# A nanobody against a Vibrio OmpR/PhoB-type domain-containing protein

The target was an OmpR/PhoB-type domain-containing protein from Vibrio: MNNEIYLGDLTLDTETRNITNKQGNKIHLRPHLFAVLCLLLENPGQPVPRKDIVSVCWDNQPMPTQALTNVVYYLRNVFIRLRVSNIKIVTIPRYGYTLFIIPNTDERDRLASEKHPKASTQQLSSAHSGE

The starting nanobody, numbered sequentially along its chain, was: DVQLVESGGGLVQPGGSLRLSCAASGDTSRIMRMGWYRQAPGKQRELVATISVPGIIKYADSVKGRFTISRDNAKNTVYLQMNSLRPEDTAVYYCNARPINYYYGSVDYWGQGTLVTVSS

Co-folded model of the target and the binder:
Amino acid sequence: MNNEIYLGDLTLDTETRNITNKQGNKIHLRPHLFAVLCLLLENPGQPVPRKDIVSVCWDNQPMPTQALTNVVYYLRNVFIRLRVSNIKIVTIPRYGYTLFIIPNTDERDRLASEKHPKASTQQLSSAHSGE
Amino acid sequence: DVQLVESGGGLVQPGGSLRLSCAASGDTSRIMRMGWYRQAPGKQRELVATISVPGIIKYADSVKGRFTISRDNAKNTVYLQMNSLRPEDTAVYYCNARPINYYYGSVDYWGQGTLVTVSS
Repeated sequence: MNNEIYLGDLTLDTETRNITNKQGNKIHLRPHLFAVLCLLLENPGQPVPRKDIVSVCWDNQPMPTQALTNVVYYLRNVFIRLRVSNIKIVTIPRYGYTLFIIPNTDERDRLASEKHPKASTQQLSSAHSGE
Repeated sequence: DVQLVESGGGLVQPGGSLRLSCAASGDTSRIMRMGWYRQAPGKQRELVATISVPGIIKYADSVKGRFTISRDNAKNTVYLQMNSLRPEDTAVYYCNARPINYYYGSVDYWGQGTLVTVSS
């Protein structure tokens, strides 16, 4: 695994748990924030059950009843403070959370250029039909 | 794309040890989890061990206490130390990597596998 994870315009440093935007603004993520973010990033667009997040990220440790809710609240505020709009954590009521990553303008333009006359539409049309 | 290359498989006696390595190359900056799966003849592929970016480790119950997964992020390499090997550990061991996916329909990467045989 790499020491840096790229999330569009964000860089996540896995050794320091710092998240940095393209302007160089940096926020340090405490261990549970980092763990929950990484777990949701493993499953973009897929709902992750609350019990699975707790089992993986709080492994056999006692936790306050609202600990996961508070972690998600703080993660949302991290994205606001970094002025990032292409990553959203959505609450799935009585189930869990889903993380979405929306391609930025440069990534969308690159995807459109991959629709060259031969085969570029296969990638995008297959993804859209699966929604 | 990501390429995974396993090494360290072989023949070993019961009670012996082996260390598997999996080196990842290519676009490794989006890998969120790596691990090992195994498939014995006539059986389904099963999880052995995984390690995620924050360092969270999971083992199959059948190997817990005998196998240890570890990583070297500088080398993009994951290791499986297999101790106290048993004949039922005989299988092809596959390296797996789970990437972050900006689009639906994420596809994991798989190595070609390395054979581990535990036999007298």

None of these binders was made or assayed, and every structure and binding effect described here is a prediction.

## Round 1: P54F and Y102L

The binder's P54, in CDR2, rested against a target helix at F34, A35 and C38. Its Y102, in CDR3, touched the target's I101 and hydrogen-bonded to the G8 backbone.

Computed binding went down sharply, and the starting design remained the parent sequence. In a shifted pose, F54 lay against the target's I5, L12, T14, C38, L41 and E42, taking over contacts from the binder's M32 and V53. L102 kept only I101. The phenyl ring may have displaced its neighbors, though losing the tyrosine could also have mattered.

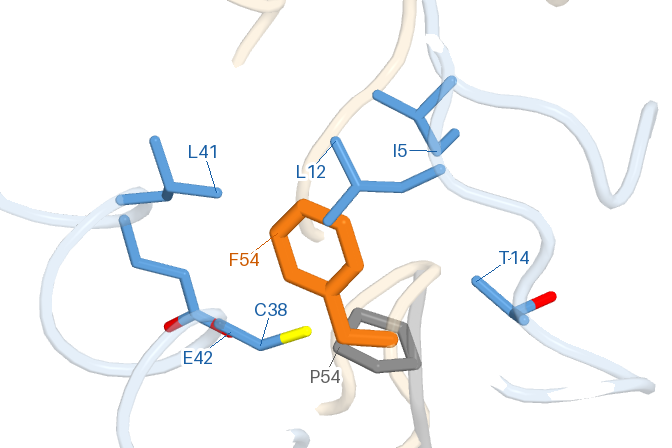
P54F near target I5, L12, T14, C38, L41 and E42, with the old binder laid onto the new pose, the old side chain gray, the new one orange and target residues blue. Dashes in these pictures mark polar contacts in a single prediction; some don't hold up in repeat predictions, and the text doesn't count them.

## Round 2: T28S and P54L

The binder's T28, in CDR1, grazed the target's N2, while P54 met the helix at F34, A35 and C38.

The pair brought a large drop in computed binding and was discarded. L54 reached the same helix residues, but the pose moved, S28 had no lasting contact, and framework N76 lost its hydrogen bond to the target's N2 backbone. Leucine may have been too bulky, although the edits could not be separated.

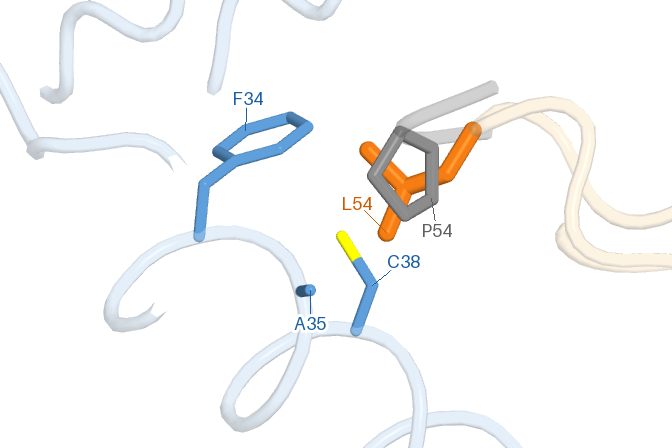
P54L beside target F34, A35 and C38.

## Round 3: T28L and I31W

Both CDR1 residues made only glancing contact, T28 with the target's N2 and I31 with its M1 and I5.

Computed binding went down steeply, and neither edit was kept. No reliable pose emerged, so new contacts could not be assigned. Two larger side chains may have crowded the loop against the target's N-terminal segment.

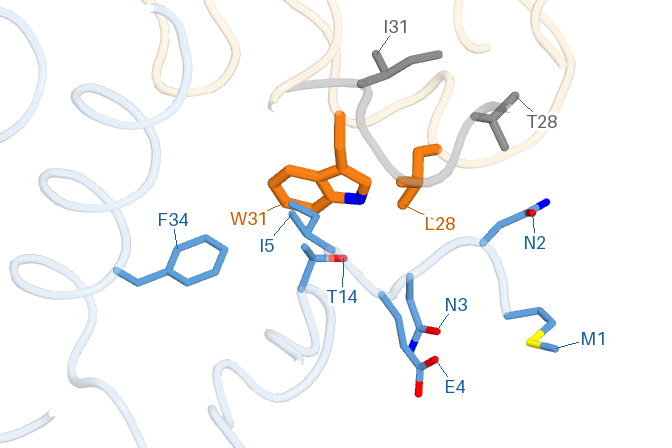
I31W and T28L with target M1, N2, N3, E4, I5, T14 and F34.

## Round 4: P54S and Y103H

The binder's P54 sat against the target's F34, A35 and C38, and Y103, in CDR3, leaned on the target's L111.

Computed binding held about level, so the parent sequence stayed. S54 retained the helix contacts, while H103 found no stable partner. The pose shifted, and the binder's N101 gained hydrogen bonds to the target's E42 backbone and N43. A small residue apparently sufficed at 54, though the new bonds could have masked a cost.

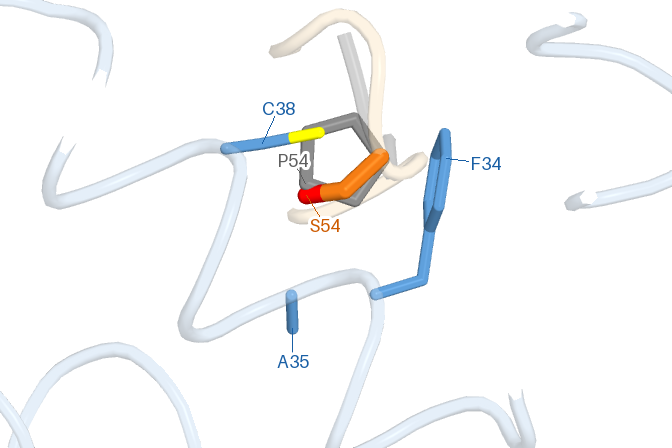
P54S beside target F34, A35 and C38.

## Round 5: M32Y and Y103S

In CDR1, M32 nestled among the target's I5, C38, L41 and E42. The binder's Y103 touched the target's L111.

Computed binding went down by a wide margin, and the pair was dropped. The complex could not be modelled with confidence. Since round 4 had tolerated losing the L111 contact, M32Y was the likelier cause: a rigid aromatic ring may not fit where flexible methionine did.

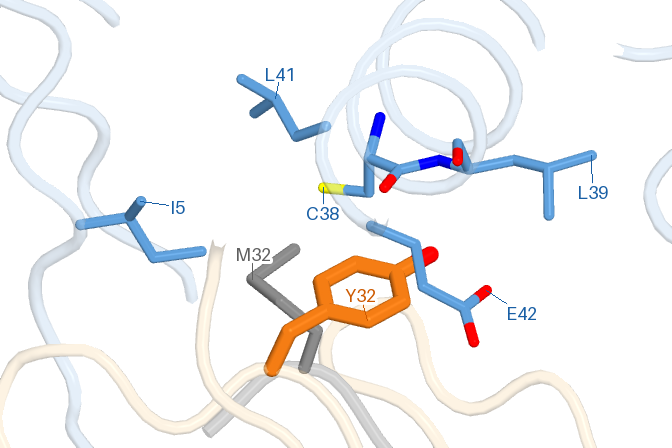
M32Y with target I5, C38, L39, L41 and E42.

## Round 6: S29V

The binder's S29, in CDR1, lay against Y6 on a target strand.

This edit alone sent computed binding far down and was rejected. The nanobody adopted a different pose, in which V29 had no persistent target contact. A larger, wholly nonpolar side chain may have suited this strand edge poorly, but the contacts did not reveal why.

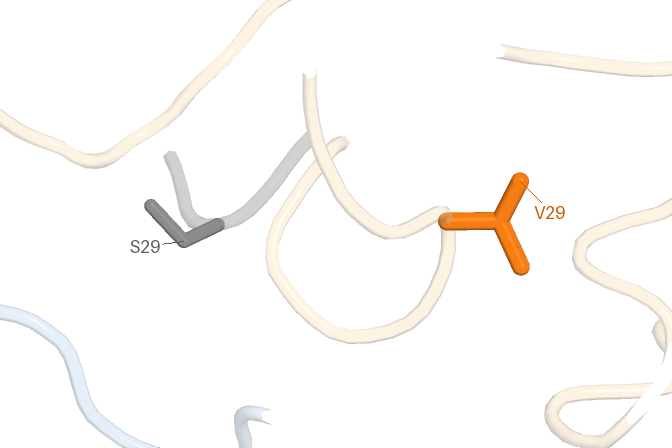
S29V with the old binder laid onto the new pose and no target residue near enough to draw.

## Round 7: I100F

In CDR3, I100 only brushed a hydrophobic patch formed by the target's L7, L41, P44 and I101.

Computed binding went up, and I100F entered the parent sequence. F100 settled firmly against that patch, probably because its broad ring filled space that isoleucine left open. Nearby, the binder's Y102 gained contacts with the target's I102 and E107, including a hydrogen bond to E107.

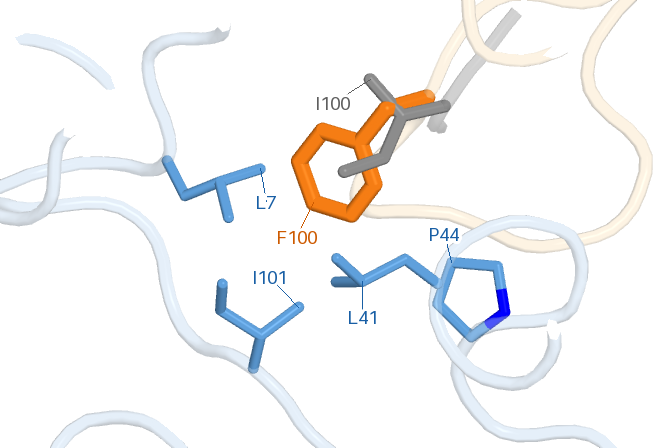
I100F among target L7, L41, P44 and I101.

## Round 8: V53M and R98H

The binder's V53, in CDR2, touched the target's I5, T14, F34 and C38. R98, in CDR3, skimmed the target's E42 and N43.

Together the edits raised computed binding, and both were carried forward. M53 kept valine's partners. H98 lay against E42 and hydrogen-bonded to its backbone and to N43. The compact imidazole seemed better placed than arginine for these polar groups at the helix end, although its contribution was not isolated.

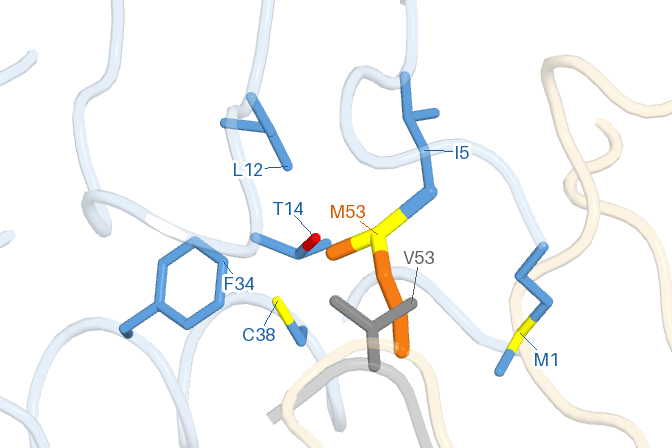
V53M with target M1, I5, L12, T14, F34 and C38.

## Round 9: R33S

The binder's R33, in CDR1, formed a salt bridge with the target's E42.

Computed binding went down heavily, so arginine stayed. S33 merely grazed the target's M1, and the salt bridge was gone. The binder's M53 also lost the target's F34 and C38, suggesting that the charge pair had helped hold the neighboring loop against the helix.

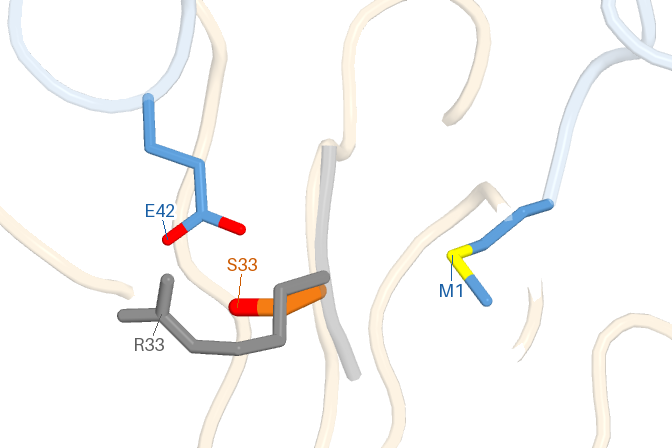
R33S with target M1 and E42.

## Round 10: S29T and Y104R

In this parent sequence, S29 lightly touched the target's N2, E4, I5 and Y6. Y104, in CDR3, rested on the target's loop residues G45 and Q46.

There was little change in computed binding, and neither edit was adopted. T29 still brushed N2, E4 and I5, while R104 kept Q46. Position 104 apparently did not need a ring. Threonine resembles valine in shape, so its tolerance hinted that polarity mattered at 29, though round 6 had used a different parent sequence.

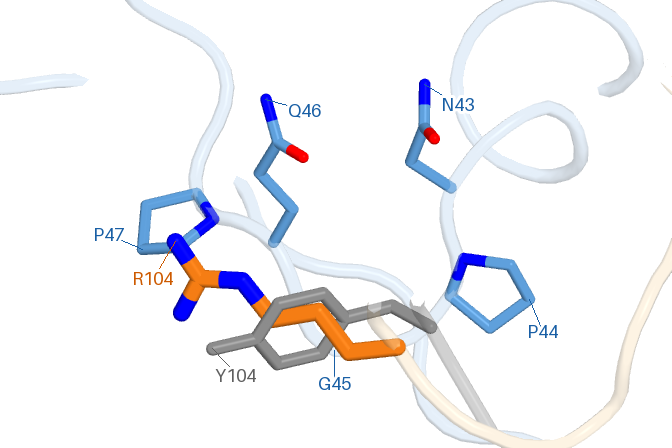
Y104R with target N43, P44, G45, Q46 and P47.

## Round 11: R30H and Y102I

In CDR1, R30 hydrogen-bonded to the target's Y6 backbone and formed a salt bridge with E107, while lying near the like-charged R110. The binder's Y102 touched the target's I101, I102, P103 and E107, hydrogen-bonding to E107 and the G8 backbone.

A large fall in computed binding left the parent sequence unchanged. The pose shifted, with H30 against the target's I5 and Y6 and the binder's I102 retaining only the target's I101. Both polar links to E107 had vanished, so either edit could have been responsible.

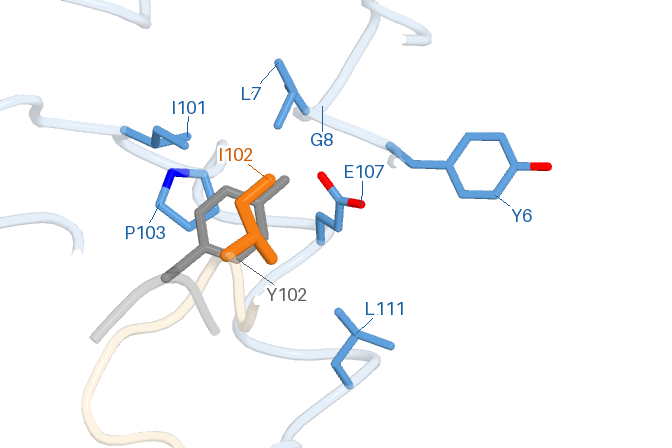
Y102I with target Y6, L7, G8, I101, P103, E107 and L111.

## Round 12: M53V and G105N

The binder's M53 met the target's I5, T14, F34 and C38, whereas G105, in CDR3, had no regular target contact.

Computed binding went up, and this design became the parent sequence. The restored V53 had the same partners as methionine, and N105 also stayed clear of the target. Elsewhere, the binder's S29 gained a backbone-to-backbone hydrogen bond with the target's Y6. The edited residues' own contacts did not explain the gain, and neither edit could be credited alone.

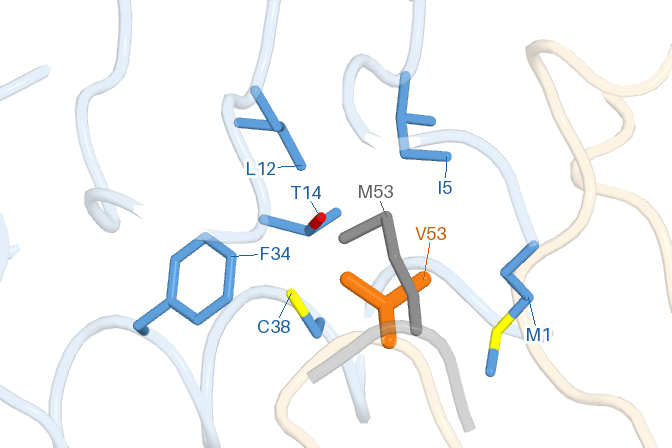
M53V with target M1, I5, L12, T14, F34 and C38.

## Round 13: P54A

The binder's P54 still lay against the target's F34, A35 and C38.

Computed binding was essentially unchanged, and proline was retained. A54 covered the same residues. The binder lost the S29 backbone bond and V53's contact with F34, but gained others, including a hydrogen bond from N73 to the target's N3. Together with serine, leucine and phenylalanine, this suggested that small size mattered more than the proline ring.

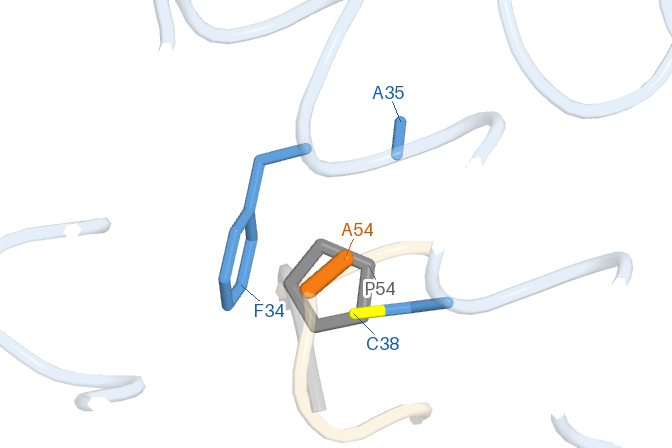
P54A beside target F34, A35 and C38.

## Round 14: N101G and Y102N

In CDR3, N101 grazed the target's P44. Y102 spanned the target's I101, I102, P103 and E107 and made hydrogen bonds to G8 and E107.

Computed binding went down greatly, and the edits were discarded. G101 gained a backbone hydrogen bond with the target's L41, but N102 only brushed P44. The binder's H98 lost its bond to N43, and F100 lost P44. Asparagine probably lacked the reach and surface to replace tyrosine.

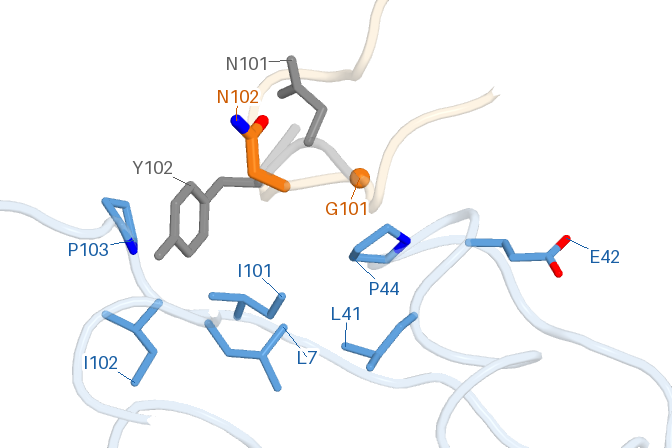
Y102N and N101G with target L7, L41, E42, P44, I101, I102 and P103.

## Round 15: T28I and S29G

The binder's T28 made slight contact with the target's N2. S29 lay against the target's Y6 and shared a backbone hydrogen bond with it.

The result was a steep decline in computed binding, and the parent sequence stood. I28 pressed against N2, while G29 lost the hydrogen bond and only skimmed N2, E4, I5 and Y6. Round 13 had lost that bond without penalty, so its absence alone seemed an insufficient explanation.

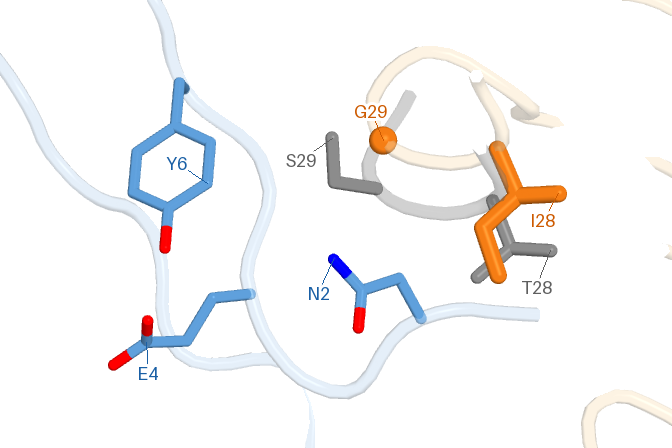
S29G and T28I with target N2, E4 and Y6.

## Round 16: P54A and V107L

The binder's P54 contacted the target's F34, A35 and C38, while V107, in CDR3, had no consistent partner.

Computed binding stayed about where it was, and neither edit was kept. A54 behaved much as in round 13, and L107 remained off the interface, which probably explained why it added nothing.

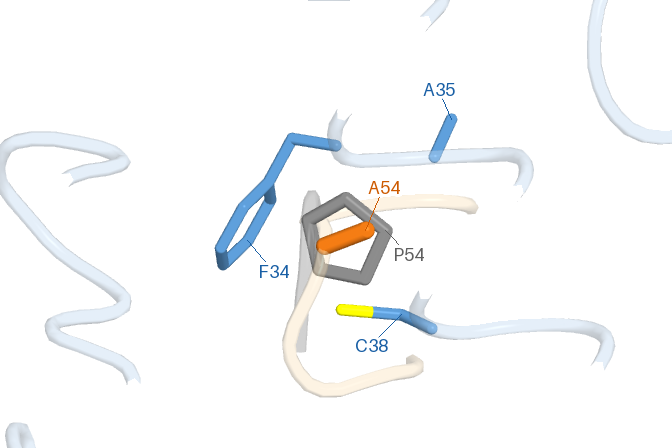
P54A with target F34, A35 and C38.

## Round 17: S29G and N101G

The binder's S29 touched the target's Y6 and bonded to its backbone, and N101 lightly met the target's P44.

Computed binding barely moved, leaving the parent sequence in place. G29 preserved the backbone bond, which requires no side chain, and G101 still grazed P44. The binder's Y102 lost its bond to the target's G8 without evident cost. Tolerance of both glycines pointed to Y102N in round 14 and T28I in round 15 as the likelier liabilities, although edits can interact.

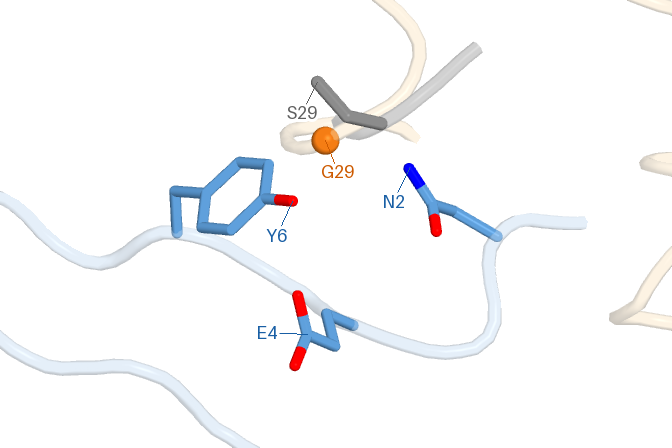
S29G with target N2, E4 and Y6.

## The final design and the target's preferences

The best design came from round 12 and differed from the start by R98H, I100F and G105N. Its computed binding was far higher, and its interface was predicted with confidence.

Its sequence was: DVQLVESGGGLVQPGGSLRLSCAASGDTSRIMRMGWYRQAPGKQRELVATISVPGIIKYADSVKGRFTISRDNAKNTVYLQMNSLRPEDTAVYYCNAHPFNYYYNSVDYWGQGTLVTVSS

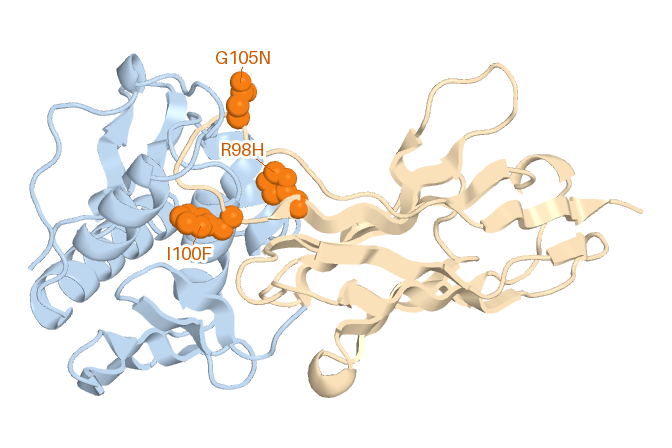
The whole final complex, with the target pale blue, the binder pale orange and side chains differing from the start as orange spheres.

The predictions favored an aromatic ring at binder position 100, filling the target's L7, L41, P44 and I101 patch, and arginine at 33, pairing with the target's E42. Single edits supported both. With less direct evidence, they favored histidine at 98 for the target's E42 and N43, and tyrosine at 102 for packing and hydrogen bonding around the target's I101 and E107.

Against the target's F34–C38 helix face, the predictions favored valine at binder position 53, where methionine also fitted, a small residue at 54 and flexible methionine at 32. Position 29 accepted serine, threonine or glycine beside the target's Y6 strand, while 101 and 103 to 105 appeared more permissive.

The clearest edits to avoid were R33S and S29V. Bulky replacements at 31, 32 or 54, any tested replacement at 28 or 102, and R30H also accompanied large predicted losses, though always alongside a second edit.